# A minibinder at the surface of 3-dehydroquinate dehydratase

The surface we are looking at is made mostly of loops, together with parts of neighbouring helices and strands. It belongs to 3-dehydroquinate dehydratase from Methanopyri, and it is covered by a helical minibinder of 67 residues.

Here is the target sequence: MIIATLTGRTIEDMVELAIEAVEQGADALEVRLDYLENLDMSTALRAVRECTRYERVVATLRREEEGGLYKGDEDRRLEILERVSSEADYVDLELDVAEEEIISPSCETIVSYHNFENTPPKEELIGIRDRCAELGDVAKVVTMARGHEDALRILEVVRTAEAPTIGFAMGEEAKYTRVVSVLIGGFATYAAVRKKAAPGQLTVEETRKLLELLG

And here is the starting binder: MPRKPKISPADFQEWRALKRSGASDEAKARYLRRIIREYGEEALSASERAAYERLLRDPVQRRILEQ

Co-folded model of the target and the binder:
Amino acid sequence: MIIATLTGRTIEDMVELAIEAVEQGADALEVRLDYLENLDMSTALRAVRECTRYERVVATLRREEEGGLYKGDEDRRLEILERVSSEADYVDLELDVAEEEIISPSCETIVSYHNFENTPPKEELIGIRDRCAELGDVAKVVTMARGHEDALRILEVVRTAEAPTIGFAMGEEAKYTRVVSVLIGGFATYAAVRKKAAPGQLTVEETRKLLELLG
Amino acid sequence: MPRKPKISPADFQEWRALKRSGASDEAKARYLRRIIREYGEEALSASERAAYERLLRDPVQRRILEQ
């Protein structure tokens, strides 16, 4: 499954990106609510609702410490996520948030772990993966790879999972993990809609083509 | 237009509780049988579907699921 990351600044921009993503072959849409310029409960609900017209929606409101743009009050962030869960197919919850059980989403959950510094040892990653899968419907484990050993380690964590698992490595030399993870049984991968470069990202179209060639 | 049937909030929370408590495979199989009967197989969440497929491999749990 290819999840297109939508980074629209307005609801209109989110809808334009949703249409482009589906045209490129996306199977689902991640609405990054943290990119909205006028984020409140109403705009969050509308952004999610409008995007559900095109494909399944993952609602994400990413904290700054997880590489997102949300800088506001944490209680407000969680309230928005819980409320949009009535409209979304998935919400993304950080592992620490899921462990505290502060909110109870009414849709499926992706419980996520991000490590922007390194790729931990395999046994530690398996423990994190399994905890994410216990607390959510889908585990997501994303790490920074310093080379192929790290990239292969995250792929092995995906390959050995019994529960639905998303896993890949950040870093230009590890971008192949975004394709290979799905080929070896990963639940989904994330792709960009437009070619503006974040190093290590692939577009939806590129990801679709590679999955078709190699699968 | 909805892509799959939505299960009730109470049922959705029941599954989460079964997973978090480490409930038996038999308890999980009885839950999944009820959800499939009430909503259809297509209503299963990602984690419910993974458990369903695993439990089908066990002859005892398969019998429960198929009742």
């Amino acid at each position: 499954m290819i999840i297109a990351t939508l980074t629209g600044r307005t609801i209109e921009d989110m809808v334009e990106l949703a249409i482009e993503a589906v045209e490129q072959g996306a199977d689902a849409l991640e609405v990054r609510l943290d990119y909205l310029e006028n984020l409140d409960m109403s705009t969050a609900l509308r952004a999610v609702r409008e995007c559900t017209r095109y494909e399944r929606v993952v609602a994400t409101l990413r904290r700054e410490e997880e590489g997102g743009l949300y800088k506001g009050d944490e209680d407000r962030r969680l309230e928005i996520l819980e409320r949009v869960s009535s409209e979304a197919d998935y919400v993304d919850l950080e592992l620490d948030v899921a462990e505290e059980e502060i909110i109870s989403p009414s849709c499926e959950t992706i419980v996520s772990y991000h490590n922007f510094e390194n790729t931990p040892p395999k046994e530690e990653l398996i423990g994190i993966r399994d905890r994410c899968a216990e607390l959510g419907d889908v585990a997501k484990v994303v790490t920074m790879a310093r080379g192929h050993e790290d990239a292969l380690r995250i792929l092995e964590v995906v390959r050995t999972a019994e529960a639905p698992t998303i896993g890949f490595a950040m870093g230009e030399e590890a971008k192949y993990t975004r394709v290979v993870s799905v080929l070896i049984g990963g639940f989904a991968t994330y792709a960009a809609v437009r070619k503006k470069a974040a190093p290590g990202q692939l577009t939806v179209e590129e990801t679709r083509k590679l999955l078709e060639l190699l699968g | 237009m909805p892509r799959k049937p939505k299960i009730s909030p109470a049922d959705f929370q029941e599954w989460r509780a079964l997973k978090r408590s480490g409930a038996s495979d038999e308890a999980k199989a009885r839950y999944l049988r009820r959800i499939i009967r009430e909503y259809g197989e297509e209503a299963l969440s990602a984690s419910e579907r993974a458990a369903y497929e695993r439990l089908l491999r066990d002859p005892v749990q398969r019998r429960i699921l198929e009742q």

Every structure and outcome that follows comes from computation, not from measurement. Each trial makes one or two mutations in the best design so far, which we will call the parent.

## Helix 1 beside the target's E101

Trial 1 changes R to A at position 20, in the binder's first helix. This arginine forms a salt bridge with the target's E101 and rests against both E101 and L135.

The change decreases the binder's predicted affinity for the target. The variant cannot be placed reliably, so we have no new contacts to inspect. Alanine has neither the charge nor the reach of arginine, which probably costs both the salt bridge and the packing. We keep the starting design.

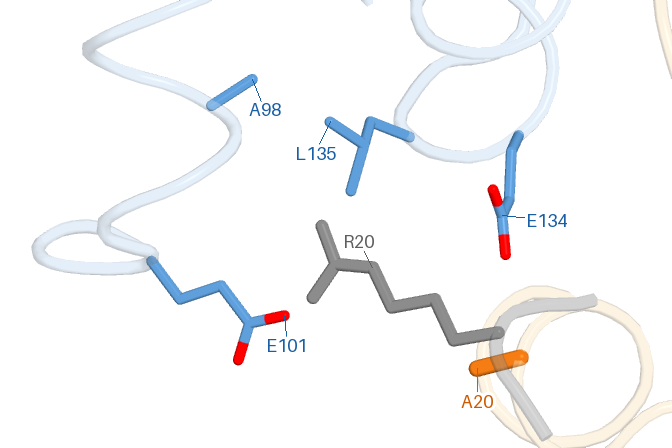
R to A at binder position 20, with the old side chain in gray, the new one in orange, and target residues A98, E101, E134 and L135 in blue. The close-ups each come from a single predicted structure, whose polar contacts are dashed; the description keeps to bonds found in a majority of the models.

Trial 2 combines Q to I at position 13 with R to Q at position 20. In the parent, Q13 hydrogen-bonds to the target's S104, while R20 pairs with its E101.

For these two mutations, binding is expected to fall sharply. Again, no trustworthy pose emerges. Glutamine is polar but cannot form a salt bridge, and isoleucine's side chain cannot hydrogen-bond, so either could contribute. The parent stays.

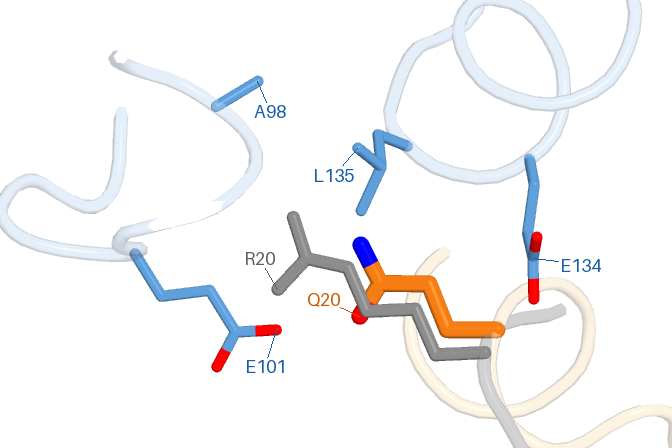
R to Q at binder position 20, with target residues A98, E101, E134 and L135.

## The N-terminal loop and the target's backbone

Trial 3 changes K to R at position 6, in the loop leading into helix 1. The lysine hydrogen-bonds to the backbone of the target's S86.

In the prediction, this mutation seems to help binding. In place of S86, the arginine bonds to the target's backbone at S85, A88 and S106. Notice that the charge is unchanged. The likely advantage is shape: arginine's broad guanidinium group donates hydrogen bonds in several directions, and here it bridges separate stretches of the target chain. The R6 design becomes the parent.

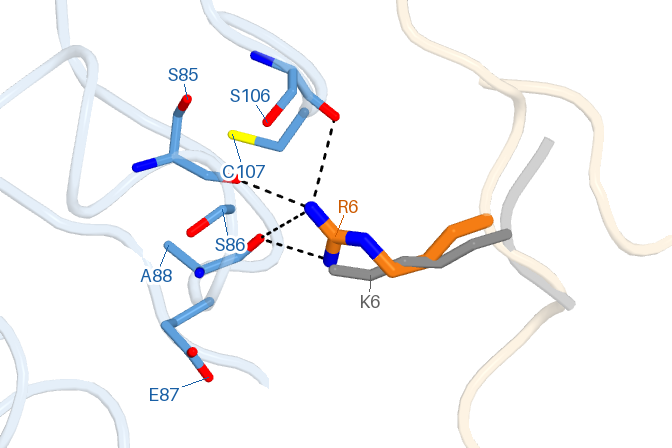
K to R at binder position 6, with target residues including S85, S86, A88 and S106.

## Helix 1 and the target loop around P105

Trial 4 makes Q to A at position 13 and R to F at position 16. In this parent, Q13 only grazes the target's S104 and P105, while R16 hydrogen-bonds to the target's backbone at P105 and C107.

With both mutations present, the binder's hold is predicted to loosen greatly. We cannot say where the variant would sit. We might suspect position 16, since a phenyl ring cannot replace those hydrogen bonds, but this trial does not separate the two. Neither is kept.

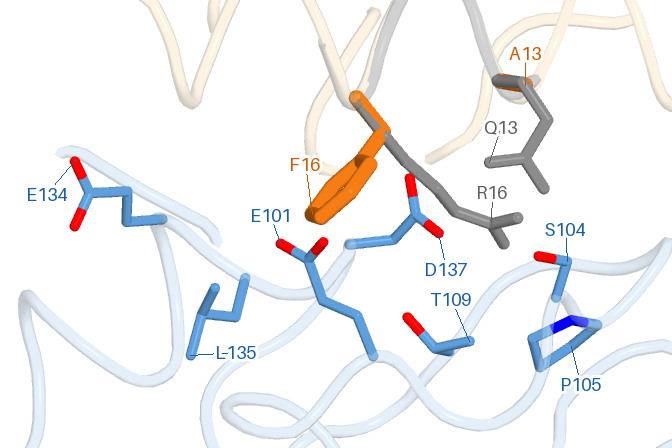
Q to A at binder position 13 and R to F at position 16, overlaid on the parent's pose, with target residues including S104, P105 and L135.

Trial 5 makes R to F at position 16 alone, replacing the side chain that bonds to the target's P105 and C107.

According to the model, this greatly decreases binding, and no dependable pose is found. So the phenylalanine is enough by itself to produce a large drop. Backbone carbonyls need hydrogen-bond donors, and a nonpolar ring presumably leaves them without a partner. The parent keeps R16.

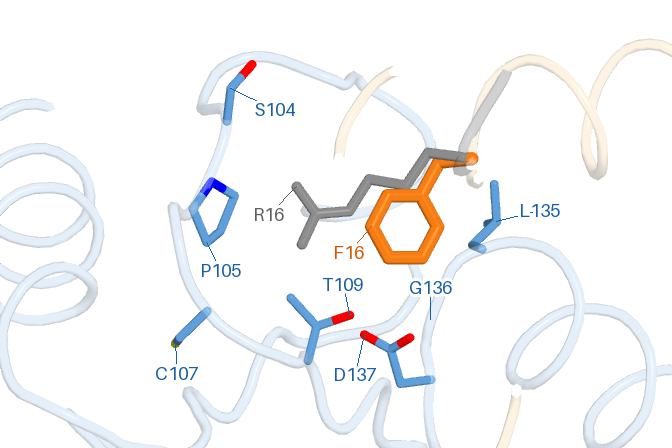
R to F at binder position 16, overlaid on the parent's pose, with target residues including P105, C107 and D137.

## Binder loops facing the target's E108

Trial 6 changes K to Y at position 4. This lysine, in the N-terminal loop, makes a salt bridge with E108 on a strand of the target.

If this mutation is made, binding is expected to be much poorer. The tyrosine's contacts are uncertain, but its side chain is neutral, so the simplest reading is that the charge pair matters. We leave the parent as it is.

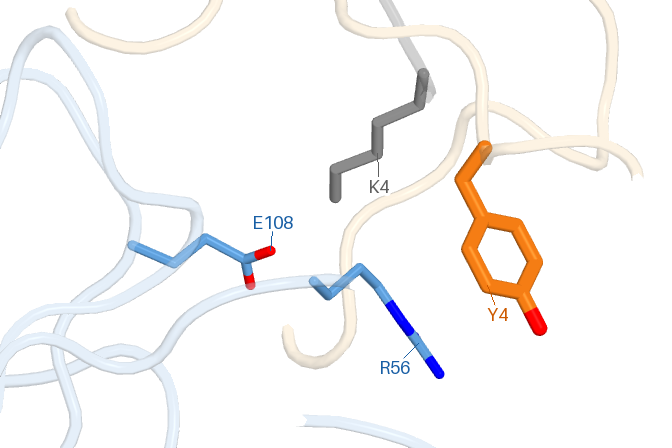
K to Y at binder position 4, with target residues R56 and E108.

Trial 7 changes S to H at position 45, in the loop just before helix 3. The serine lies against the target's E108 and hydrogen-bonds to its D137.

This change greatly decreases the modelled affinity and leaves the binder's placement in doubt. Histidine can make hydrogen bonds too, so the trouble may be geometric: a ring is unlikely to fit where a small hydroxyl sits so close to the target. The serine stays.

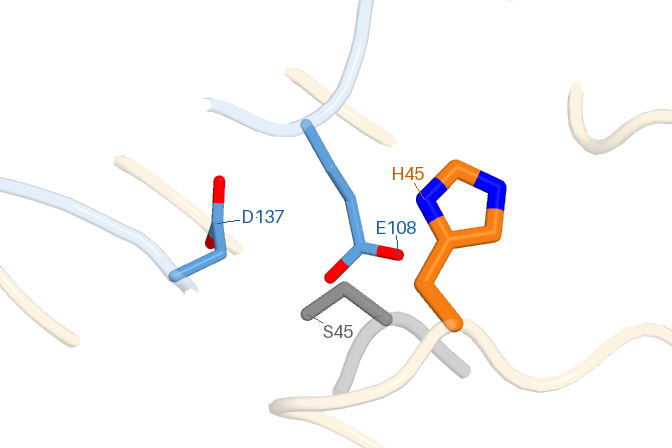
S to H at binder position 45, with target residues E108 and D137.

## Along helix 1 and the loop before it

Trial 8 pairs I to L at position 7 with R to F at position 16. The binder's I7 has no consistent contact with the target; R16, you will recall, bonds to the target's backbone at P105 and C107.

For this pair, the model expects binding to fall steeply, and it offers no reliable complex. Phenylalanine alone gives a large drop too, so all we learn about leucine is that it does not rescue the design. Both mutations are dropped.

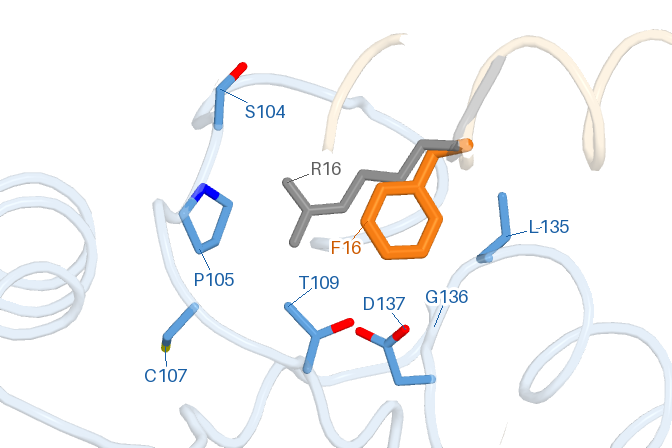
R to F at binder position 16, overlaid on the parent's pose, among target residues including S104, P105 and C107.

Trial 9 changes K to Y at position 19. The lysine lies along the target's E134 and hydrogen-bonds to the backbone of A133 and G136, where a target helix runs out into a loop.

This mutation seems to hurt predicted binding badly. Without a credible pose, we can only reason from the parent. The end of a helix exposes carbonyls that suit a flexible, positively charged donor, and a rigid, neutral tyrosine is probably a poor substitute. We keep the lysine.

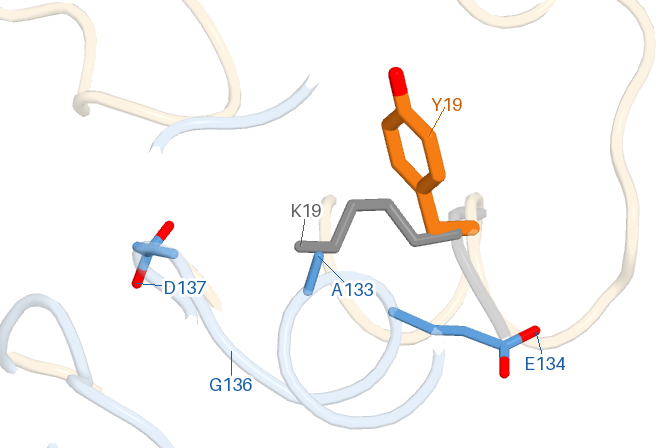
K to Y at binder position 19, overlaid on the parent's pose, with target residues A133, E134, G136 and D137.

## Around the target's L135 and D137

Trial 10 changes S to K at position 47, in helix 3. The serine sits against the target's D137 and hydrogen-bonds to it.

With lysine there, the binder's hold is expected to loosen considerably, and its position is unresolved. A positive charge beside an aspartate sounds attractive, but the serine is already within reach, and a much longer side chain may overshoot or crowd the site. The parent is unchanged.

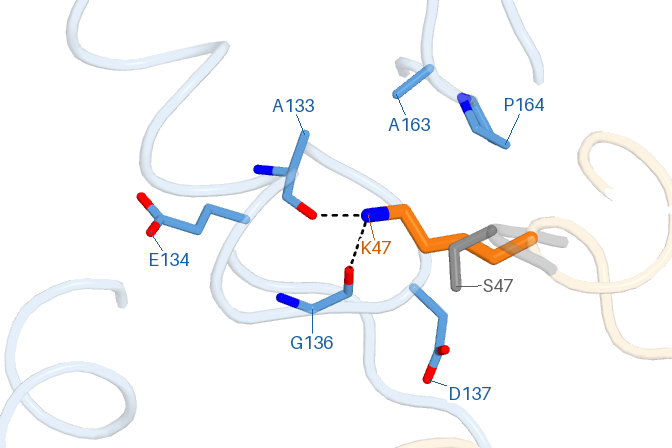
S to K at binder position 47, with target residues including G136, D137 and P164.

Trial 11 changes R to W at position 20, where the arginine touches the target's L135 and pairs with its E101.

According to the model, tryptophan greatly decreases binding, with no contacts we can trust. Bulk apparently does not stand in for charge. Every replacement we have seen here removes the salt bridge, and the large ring may add a steric cost that alanine avoids. R20 stays.

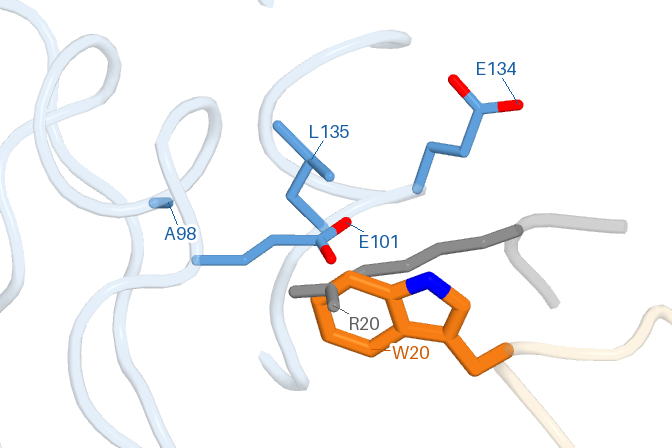
R to W at binder position 20, with target residues A98, E101, E134 and L135.

Trial 12 makes R to K at position 6 and S to N at position 47. The arginine bonds to the target's backbone at S85, A88 and S106, and the serine to the target's D137.

If both are made, binding is predicted to be poorer. The pose is too uncertain to read. Returning to lysine undoes the gain of trial 3 and could account for the drop, so the effect of asparagine remains open. We carry neither forward.

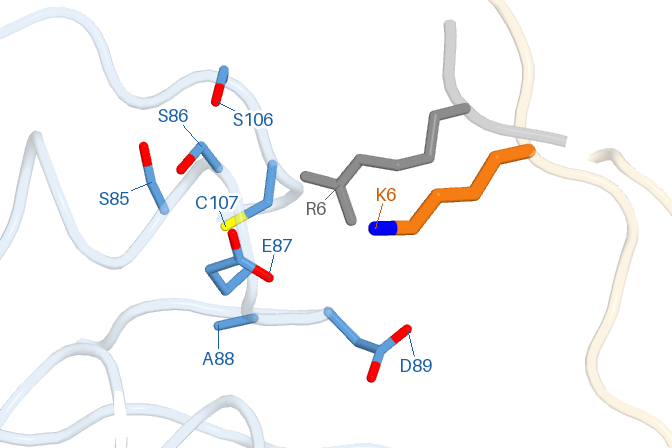
R to K at binder position 6, with target residues including S85, S86, A88 and S106.

## The target's backbone from P105 to C107

Trial 13 makes M to F at position 1 and R to G at position 16. The methionine makes no lasting contact with the target, while the arginine bonds to its P105 and C107.

Together, these changes decrease the computed affinity, and no clear placement results. Glycine, like phenylalanine, lacks arginine's donors, and it may also weaken the helix, though we cannot separate it from the mutation at position 1. The contacts do not tell us why this drop is milder than with phenylalanine at position 16. The parent stands.

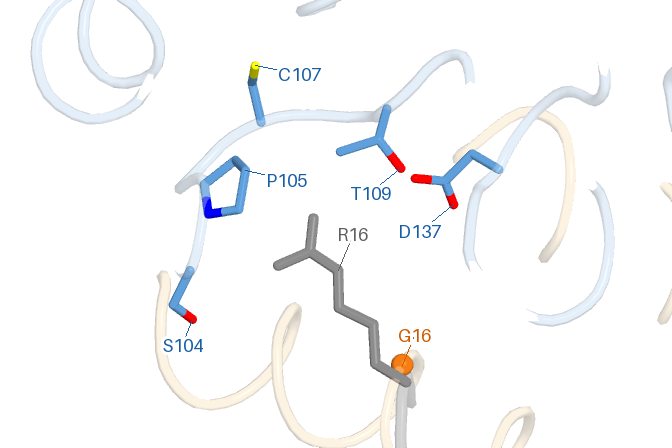
R to G at binder position 16, with target residues S104, P105, C107, T109 and D137.

Trial 14 makes F to R at position 12 and Q to A at position 13. The phenylalanine lies across the target's S106, C107 and E108, and the glutamine just brushes its S104 and P105.

For this pair, the model expects binding to rise substantially. R12 keeps the contact with the target's C107 and adds a hydrogen bond to the backbone of S106. A13 has no persistent contact, and the binder's P9 no longer rests on the target's S106. A donor plausibly suits this exposed backbone better than a phenyl ring, while alanine may steady the helix. Neither mutation is tested alone, so the credit goes to the pair, and both join R6 in the new parent.

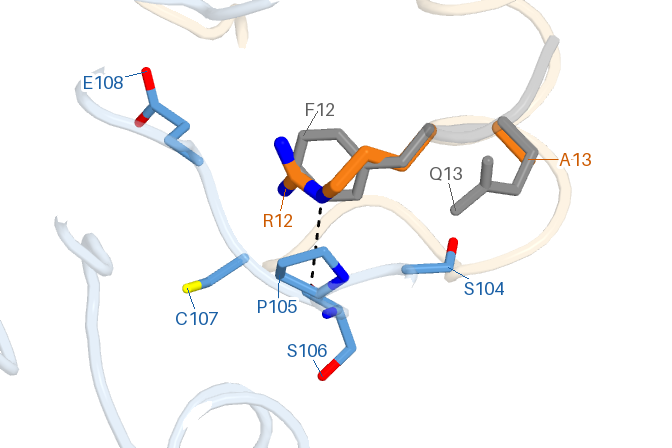
F to R at binder position 12 and Q to A at position 13, with target residues S104 through E108.

## The N-terminal loop beside the target's T52

Trial 15 makes R to W at position 3 and S to K at position 47. In this parent, R3 leans on the target's T52, hydrogen-bonds to the backbone of T52 and E55, and forms a salt bridge with D89. S47 still bonds to the target's D137.

The combination seems to hurt modelled binding severely, and the complex is poorly defined. Lysine at position 47 causes a large drop by itself in trial 10, so we cannot judge the tryptophan. Neither is kept.

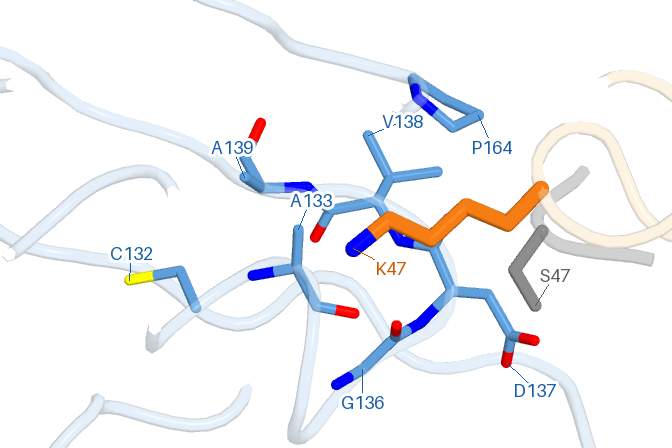
S to K at binder position 47, overlaid on the parent's pose, with target residues including G136, D137, V138 and P164.

Trial 16 changes R to K at position 3, replacing that same arginine between the target's T52, E55 and D89.

With lysine present, the binder's hold is predicted to stay about the same. K3 retains the hydrogen bond to the target's T52 backbone but loses the other contacts. Perhaps those add little, or a positive charge nearby is enough; the contacts do not settle it. The parent keeps R3.

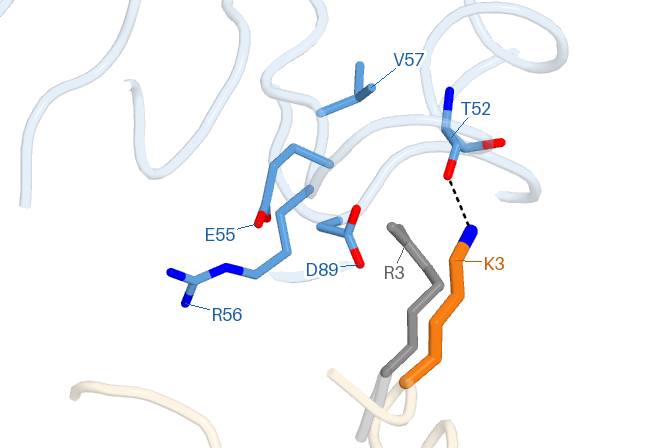
R to K at binder position 3, with target residues T52, E55, R56, V57 and D89.

## The whole interface

The best design overall is the one from trial 14. It carries K to R at position 6, F to R at position 12 and Q to A at position 13. Its interface is modelled with confidence, and it is predicted to bind far better than the start.

Here is its sequence: MPRKPRISPADRAEWRALKRSGASDEAKARYLRRIIREYGEEALSASERAAYERLLRDPVQRRILEQ

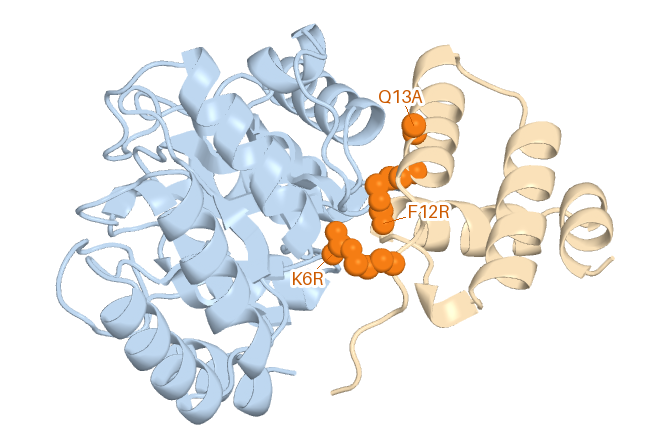
The whole final complex, with the target in pale blue, the binder in pale orange, and the side chains that differ from the start as orange spheres.

So what does this target want? The predictions favor long, positively charged donors that reach its exposed backbone: arginine at binder positions 6 and 16, lysine at 19, and arginine at 12 together with alanine at 13. They also favor partners for its acidic side chains, with K4 facing the target's E108 and R20 facing its E101. At position 3, arginine and lysine do about equally well.

Around the start of helix 3, the favored side chains are small. The binder's S45 and S47 hydrogen-bond to the target's D137, and its A46 and A50, which no trial varies, lie against the target's P164.

The predictions argue against aromatic rings at binder positions 4, 16, 19 and 20, against trimming away the arginine at 20 and probably at 16, and against enlarging the two serines. If you take one idea home, let it be to look at the target's backbone as closely as at its side chains, because that is where many of this binder's basic residues find their modelled partners.